# A helical minibinder against a bacterial HMA domain-containing protein

The surface this binder covers on its target, a bacterial HMA domain-containing protein, consists of a cysteine-bearing loop, the helix that follows it, and the end of a neighbouring helix with its own loop. It offers exposed backbone, aromatic rings and charged side chains. The binder, an 87-residue miniprotein, meets it with its second and third helices.

Target sequence: MKSFWQRTTLVLGLVLMSVSALPAQQAYKLRVDGLACPFCAYGVEKKLNAIKGVQRIEVDIATGIVTVTMAEGATLDEATAKQAVKDAGFTLRGFEPMPATHTP

Starting binder sequence: NNFIRFMIRFNKSMVRFLIDLLRRSRGSRRRRQALRELESMRRSLRFIEREHRKEERRGREREQRELMEQLIMINAHLFEIAQQILD

Folding the sequences together gives this model.
Amino acid sequence: MKSFWQRTTLVLGLVLMSVSALPAQQAYKLRVDGLACPFCAYGVEKKLNAIKGVQRIEVDIATGIVTVTMAEGATLDEATAKQAVKDAGFTLRGFEPMPATHTP
Amino acid sequence: NNFIRFMIRFNKSMVRFLIDLLRRSRGSRRRRQALRELESMRRSLRFIEREHRKEERRGREREQRELMEQLIMINAHLFEIAQQILD
């Protein structure tokens, strides 16, 4: 009796862990040098949006940080991001994957 | 089109003028910030110019409207910087 319930609980627990491991959207912090005016992100946004799998772009002019959110199952490699930023007339100084939602 | 080309040249000239003016003035936090903004706008204007040359060949009206909107926003911000220098 108890071993059946323990086996059922372990199986359910493994299923729950598998469900929690479902694909999440990948996001990346890009530190972009030279972004200093409110309207100057147009080129960076345009070039980054042209990359396949980019879903959302958020620009913080005060810090020069551009957050790129990819569509589910898509990733962004640093070389592609670097070229897009360069094509927009700026310089990529940092590139790091974001941890899942640590701050609002 | 000719208006977009004019706006690019005008905004580029205004950026150059303001940069030269500010480099001759005494250093301050406001001066350094204005110079950073002006350099950022110069980079954006070069990008807009490249995109305009591409869109002249392709004739896409939506892309041309986007460039015009960006040029108007940059122009308005340049006048704000110029007013701050006069004050």
């Amino acid at each position: 009796m108890k071993s059946f319930w323990q086996r059922t609980t372990l199986v359910l627990g493994l299923v729950l862990m598998s469900v929690s491991a479902l694909p999440a959207q990948q996001a990346y912090k890009l530190r972009v040098d030279g972004l200093a005016c409110p309207f100057c992100a147009y080129g960076v946004e345009k070039k980054l949006n042209a990359i396949k799998g980019v879903q959302r772009i958020e620009v913080d002019i005060a810090t020069g940080i551009v957050t790129v959110t990819m569509a589910e199952g898509a990733t962004l490699d640093e070389a592609t991001a670097k070229q897009a930023v360069k094509d927009a007339g700026f310089t990529l100084r940092g590139f790091e994957p974001m941890p899942a939602t640590h701050t609002p | 089109n000719n208006f977009i080309r004019f706006m690019i040249r005008f905004n580029k000239s205004m950026v150059r003028f303001l940069i030269d003016l500010l480099r001759r003035s005494r250093g301050s936090r406001r001066r350094r910030q204005a110079l950073r903004e002006l350099e950022s706008m110069r980079r954006s204007l070069r990008f807009i110019e490249r995109e305009h040359r591409k869109e002249e060949r392709r004739g896409r009206e939506r892309e041309q409207r986007e460039l015009m909107e960006q040029l108007i926003m940059i122009n308005a911000h340049l006048f704000e910087i110029a007013q701050q220098i006069l004050d």

All structures and outcomes here are computed by a structural model and remain unverified by experiment. Each step makes one or more substitutions in the binder and compares the result with the parent, the best design up to that point.

Step 1. Q33N gives a large predicted loss. Gln33, in the binder's second helix, only grazes the target's Ala36, and the shorter asparagine makes no lasting contact. So marginal a contact does not explain the size of the effect. Gln33 stays.

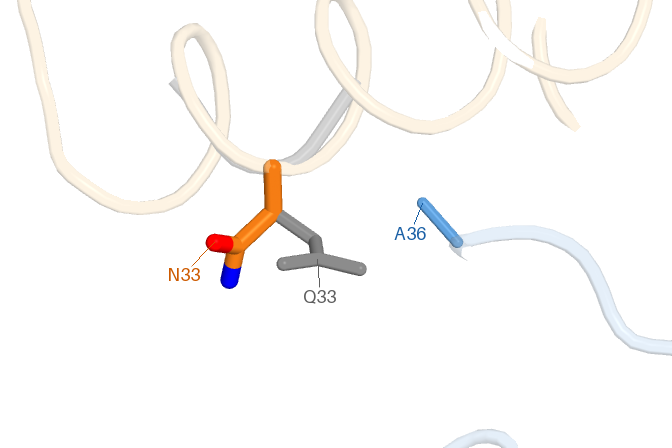
Q33N beside the target's Ala36, with the old side chain in gray, the new one in orange and target residues in blue. The close-ups each come from a single predicted structure, whose polar contacts are dashed; some don't hold up in repeat predictions, and the text doesn't count them.

Step 2. H77N is predicted to weaken binding greatly. His77, in the binder's third helix, rests against the target's Pro38 and Phe39, and with asparagine the model can no longer place the binder reliably. A small polar amide probably covers these nonpolar rings less well than a ring does. The parent is kept.

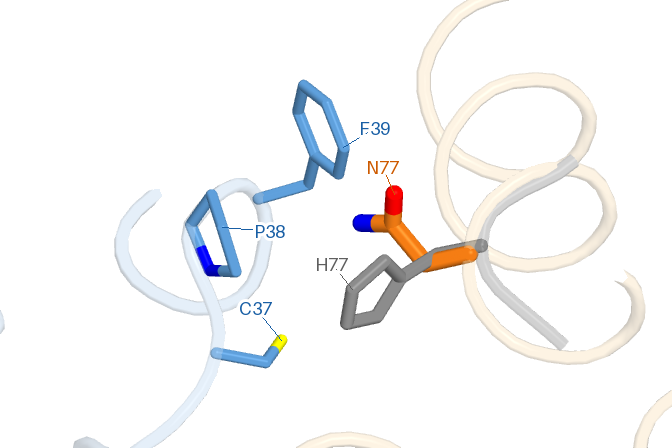
H77N laid onto the parent's pose, near the target's Cys37, Pro38 and Phe39.

Step 3. S40A+F47W+R50P is far less likely to bind, by the model, and is discarded. In the parent's second helix, Ser40 hydrogen-bonds to the backbone of the target's Gly34 and Ala36, Phe47 lies against the target's central helix and Ala88, and Arg50 hydrogen-bonds to the backbone of the target's Asp87. The variant has no dependable binding mode. A lost hydroxyl, a bulkier ring and a proline within a helix could each contribute, and this step cannot separate them.

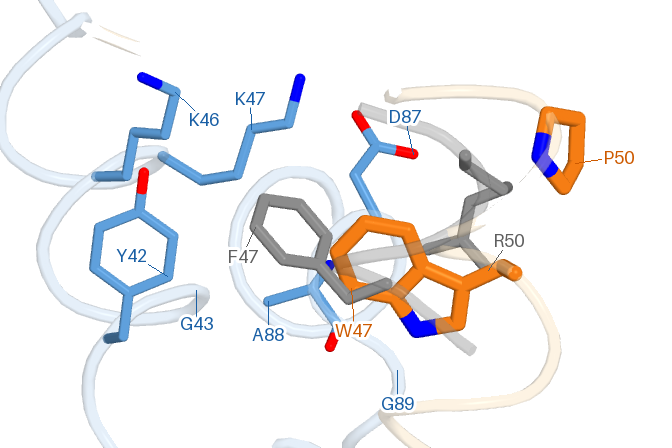
F47W+R50P laid onto the parent's pose, with the target's Tyr42, Gly43, Lys46, Lys47, Asp87, Ala88 and Gly89.

Step 4. M41I brings a predicted gain and becomes the parent. Both methionine and isoleucine, on the binder's second helix, contact the target's Cys37 and Cys40. Since the partners are unchanged, the benefit may lie in fit: a branched, less flexible side chain has less freedom to lose on settling against the cysteines.

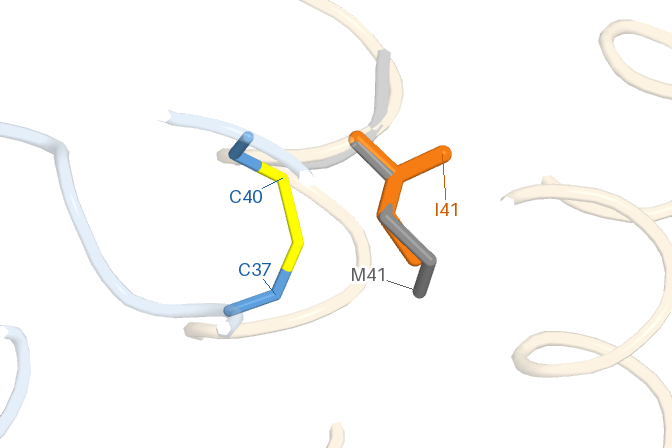
M41I next to the target's Cys37 and Cys40.

Step 5. M73L leaves predicted binding about the same. Leucine takes over the methionine's contact between the binder's third helix and the target's Phe39, while the binder's His77 picks up contact with the target's Pro38. Either nonpolar side chain appears adequate, and Met73 is retained.

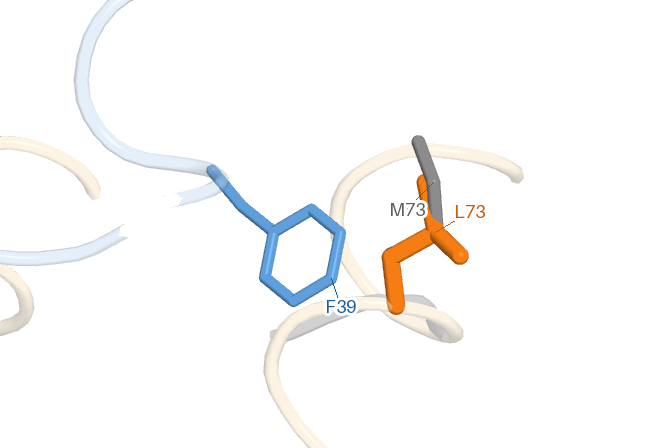
M73L against the target's Phe39.

Step 6. E51R causes a large predicted loss and is dropped. Glu51, on the parent's second helix, forms a salt bridge with the target's Lys47, whereas the arginine variant has no reliable placement. The likely cause is a positive charge brought up to the target's Lys46 and Lys47.

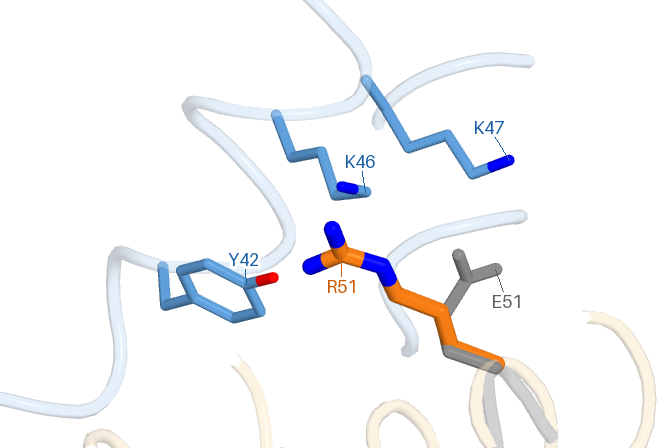
E51R laid onto the parent's pose, facing the target's Tyr42, Lys46 and Lys47.

Step 7. R50Q makes the design less likely to bind, by the model. The binder's Arg50 hydrogen-bonds to the backbone of the target's Asp87, a residue that glutamine only brushes. That is the visible difference, though it need not be the cause of the loss. Arg50 remains.

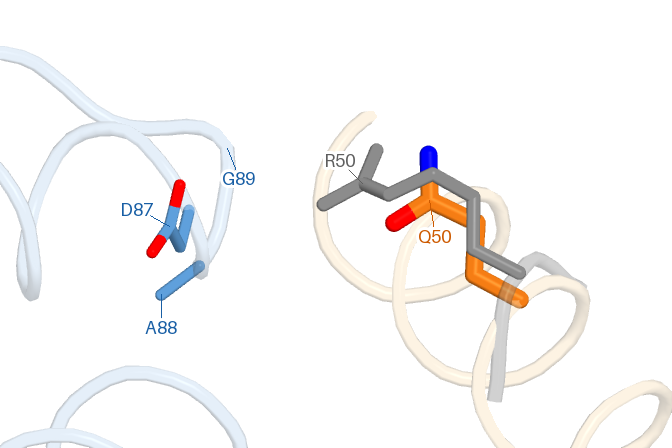
R50Q near the target's Asp87, Ala88 and Gly89.

Step 8. S40N is predicted to weaken binding sharply and is not kept. Besides bonding to the backbone of the target's Gly34 and Ala36, the binder's Ser40 nestles against Ala36 and Cys40. With asparagine, the model finds no convincing arrangement of the complex. The site seems to need a hydrogen-bonding group on a very short side chain.

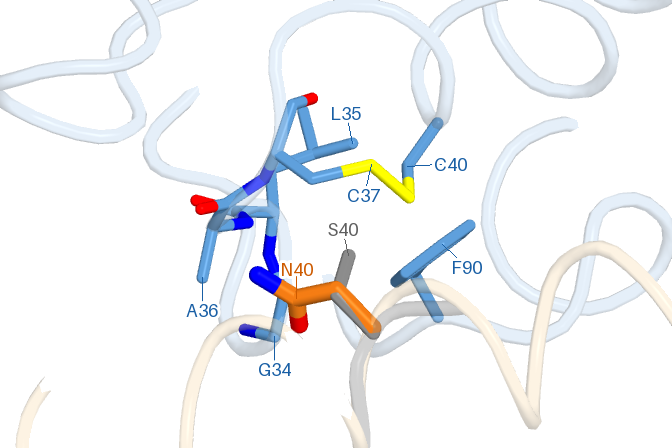
S40N laid onto the parent's pose, among the target's Gly34, Leu35, Ala36, Cys37, Cys40 and Phe90.

Step 9. Q70V is predicted to strengthen binding and is carried forward. This position in the binder's third helix lies against the target's Tyr42 both before and after, and a compact hydrocarbon plausibly suits the aromatic ring better than a polar amide. The gain comes even though the binder's Glu51 loses its salt bridge to the target's Lys47.

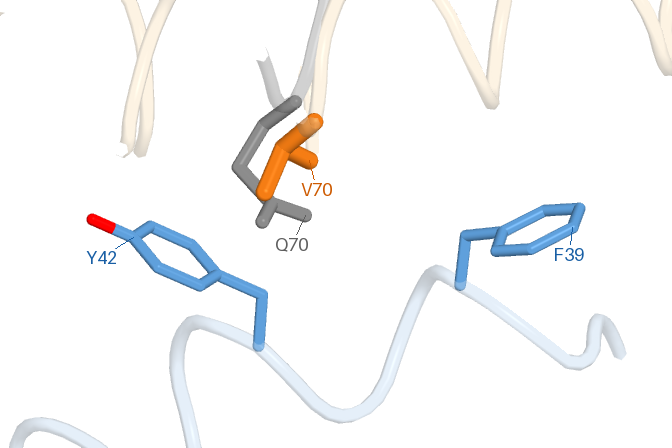
Q70V beside the target's Phe39 and Tyr42.

Step 10. M73L, now in the parent containing Val70, makes no appreciable predicted difference. Leucine again meets the target's Phe39 as methionine does, so the nearby valine seems to create no preference between them. Met73 stays.

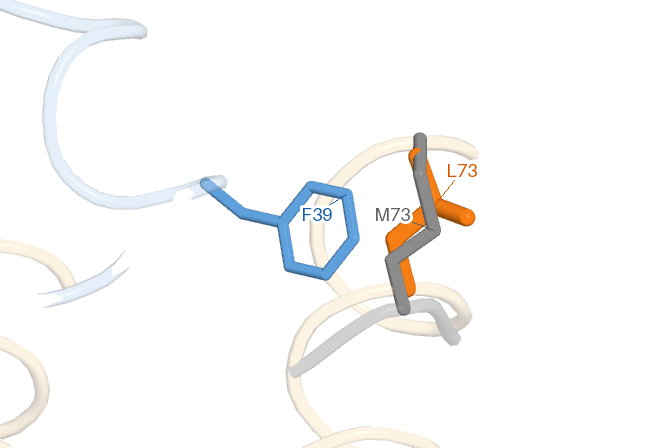
M73L with the target's Phe39.

Step 11. I74L is about as likely to bind as the parent, by the model. In the binder's third helix, leucine lies against the target's Phe39, which isoleucine scarcely reaches, but the binder's His77 loses its own contact with that ring. The two changes may cancel, and the parent stands.

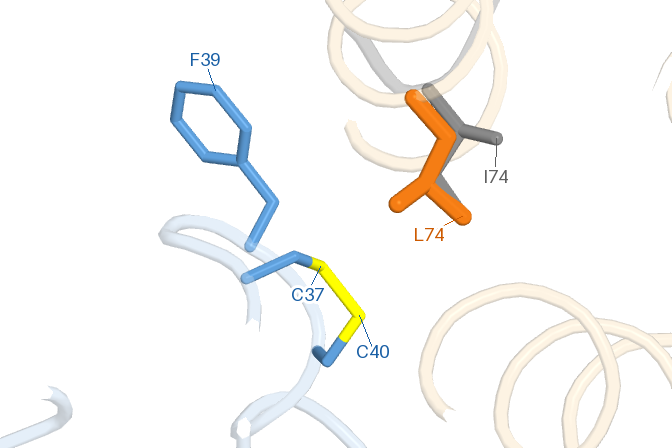
I74L near the target's Cys37, Phe39 and Cys40.

Step 12. E51K produces a large predicted loss and is set aside. In this parent, Glu51 only skims the target's Lys46 and Lys47. The new lysine lies along the target's Tyr42 and Lys46, bringing like charges together, and the binder's Glu66 loses its hydrogen bond to Tyr42. As there is no salt bridge at position 51 to lose, repulsion is the likelier explanation, in keeping with E51R.

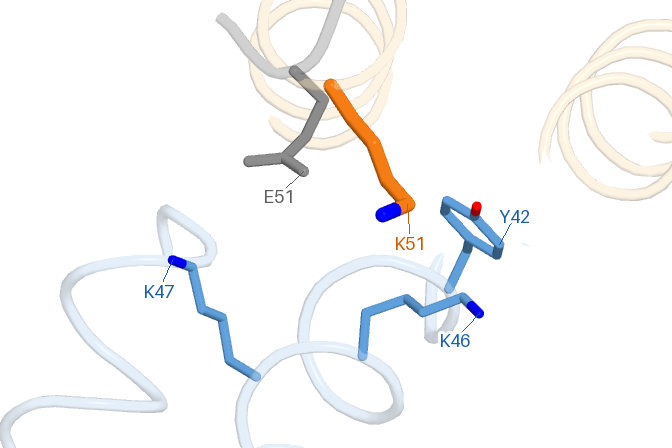
E51K facing the target's Tyr42, Lys46 and Lys47.

Step 13. L67N+I74L+H77Y is more likely to bind, by the model, and becomes the parent. Along the binder's third helix, Asn67 hydrogen-bonds to the target's Tyr42 where leucine simply packed, Leu74 settles onto the target's Phe39, and Tyr77 extends the histidine's coverage of Pro38 and Phe39 to Cys37. The charge pairs also shift: the binder's Glu63 and Glu66 release the target's Lys46, with Glu66 also giving up its bond to Tyr42, while the binder's Glu55 and Glu51 pair with Lys46 and Lys47 respectively. The binder's Phe47 now reaches the target's Asp87 too. I74L alone was neutral, but the gain cannot be assigned to any one substitution.

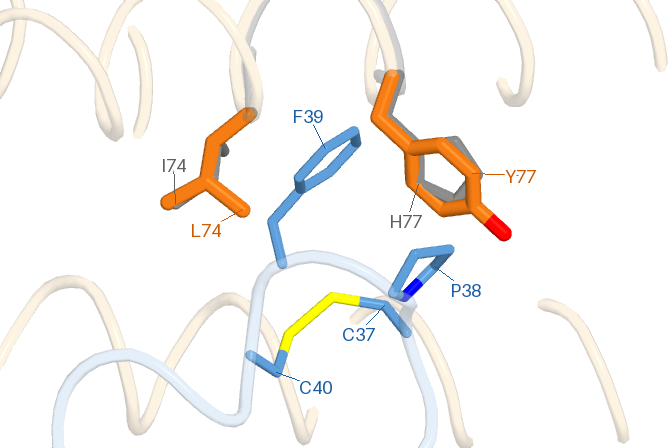
I74L+H77Y around the target's Cys37, Pro38, Phe39 and Cys40.

Step 14. F47I is predicted to weaken binding severely. The binder's Phe47 spans the target's Tyr42, Gly43, Lys46, Lys47, Asp87 and Ala88, and with isoleucine the binder's placement becomes uncertain. Glycine leaves an open patch on a helix, which a flat ring can probably fill better than a shorter, branched side chain. Phe47 is retained.

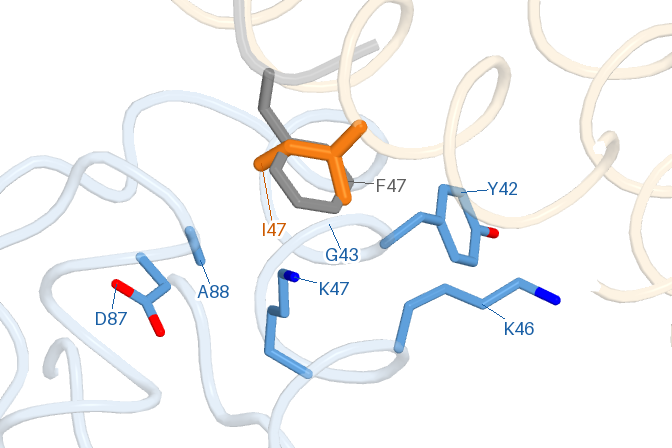
F47I with the target's Tyr42, Gly43, Lys46, Lys47, Asp87 and Ala88.

Step 15. R50P results in a large predicted loss and is discarded. The binder's Arg50 bonds to the backbone of the target's Asp87, while the proline variant cannot be positioned with confidence. Proline lacks the backbone NH that a helix needs and probably distorts the turn beside the binder's Phe47. It could account for the outcome of step 3, leaving the individual effects of S40A and F47W unknown.

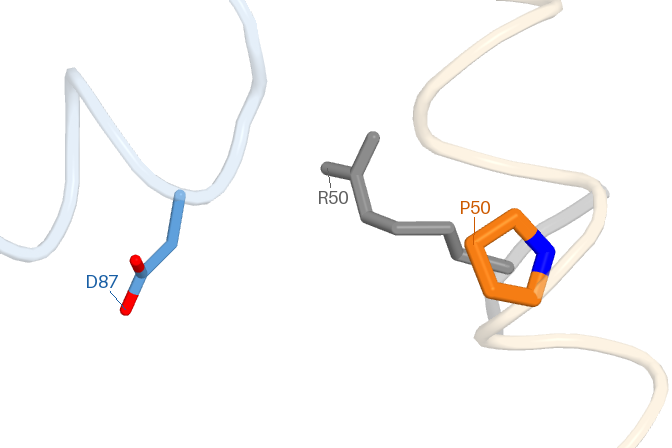
R50P laid onto the parent's pose, near the target's Asp87.

Step 16. With I48L, the model predicts weaker binding. Both isomers, on the binder's second helix, touch the target's Tyr42, but with leucine the adjacent Phe47 loses contact with the target's Lys46 and Asp87. The shape of isoleucine may help to keep that ring seated. Ile48 stays.

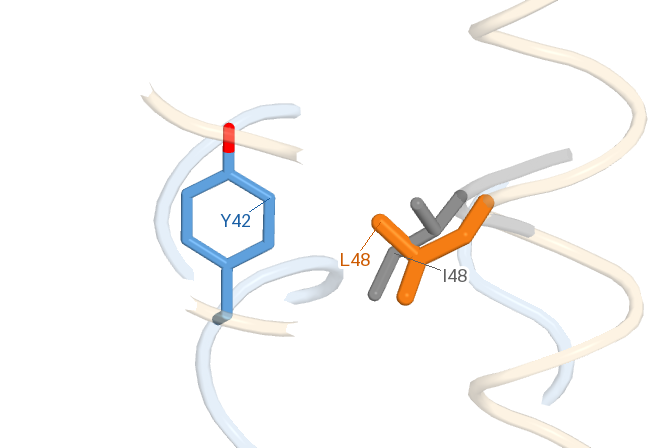
I48L against the target's Tyr42.

Step 17. R50N leaves predicted binding essentially unchanged, and the parent is kept. Asparagine gives up the hydrogen bond to the backbone of the target's Asp87 and forms no stable contact in its place. The bond thus appears dispensable in this parent. The contacts do not explain why glutamine fared worse in an earlier one.

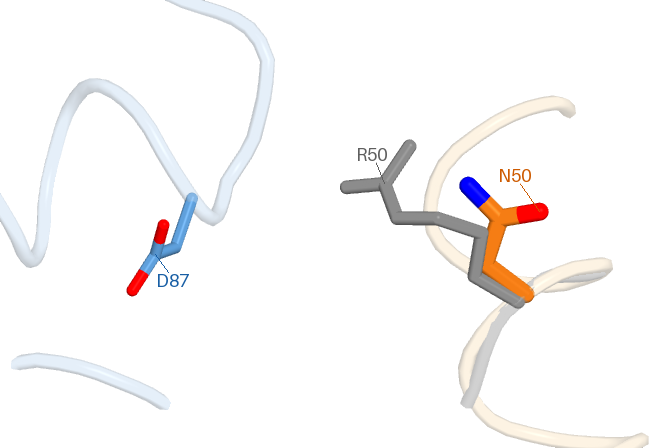
R50N near the target's Asp87.

The best design is that of step 13, which differs from the start by M41I+L67N+Q70V+I74L+H77Y. It is far more likely to bind than the starting design, by the model, and its interface is predicted with confidence.

Final binder sequence: NNFIRFMIRFNKSMVRFLIDLLRRSRGSRRRRQALRELESIRRSLRFIEREHRKEERRGREREQRENMEVLIMLNAYLFEIAQQILD

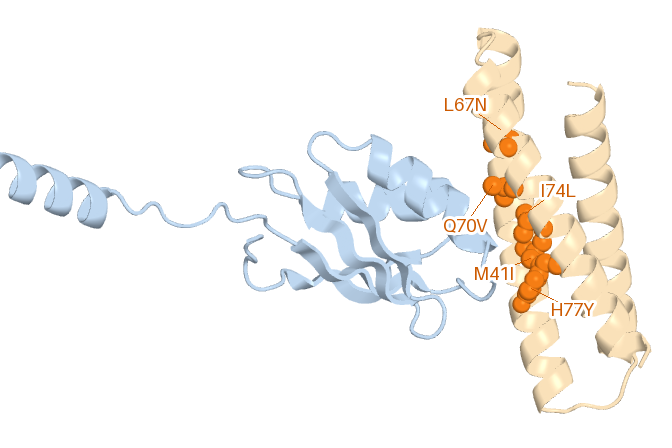
The whole final complex, with the target in pale blue, the binder in pale orange and the side chains that differ from the start as orange spheres.

On the binder's second helix, the predictions favor a small serine at 40 to bond with the target's loop backbone, isoleucine at 41 against its cysteines, phenylalanine at 47 over its Gly43, and isoleucine at 48 beside its Tyr42. Glutamate at 51 suits the target's lysines. On the third helix, they favor valine at 70 against the target's Tyr42, methionine or leucine at 73 against its Phe39, and a ring at 77 over its Pro38 and Phe39. Asn67, Leu74 and Tyr77 are favored as a set.

The predictions argue against a positive charge at binder position 51, proline at 50, isoleucine at 47, leucine at 48, and asparagine at 33, 40 or 77. Position 50 can do without its hydrogen bond, although glutamine there is a predicted loss.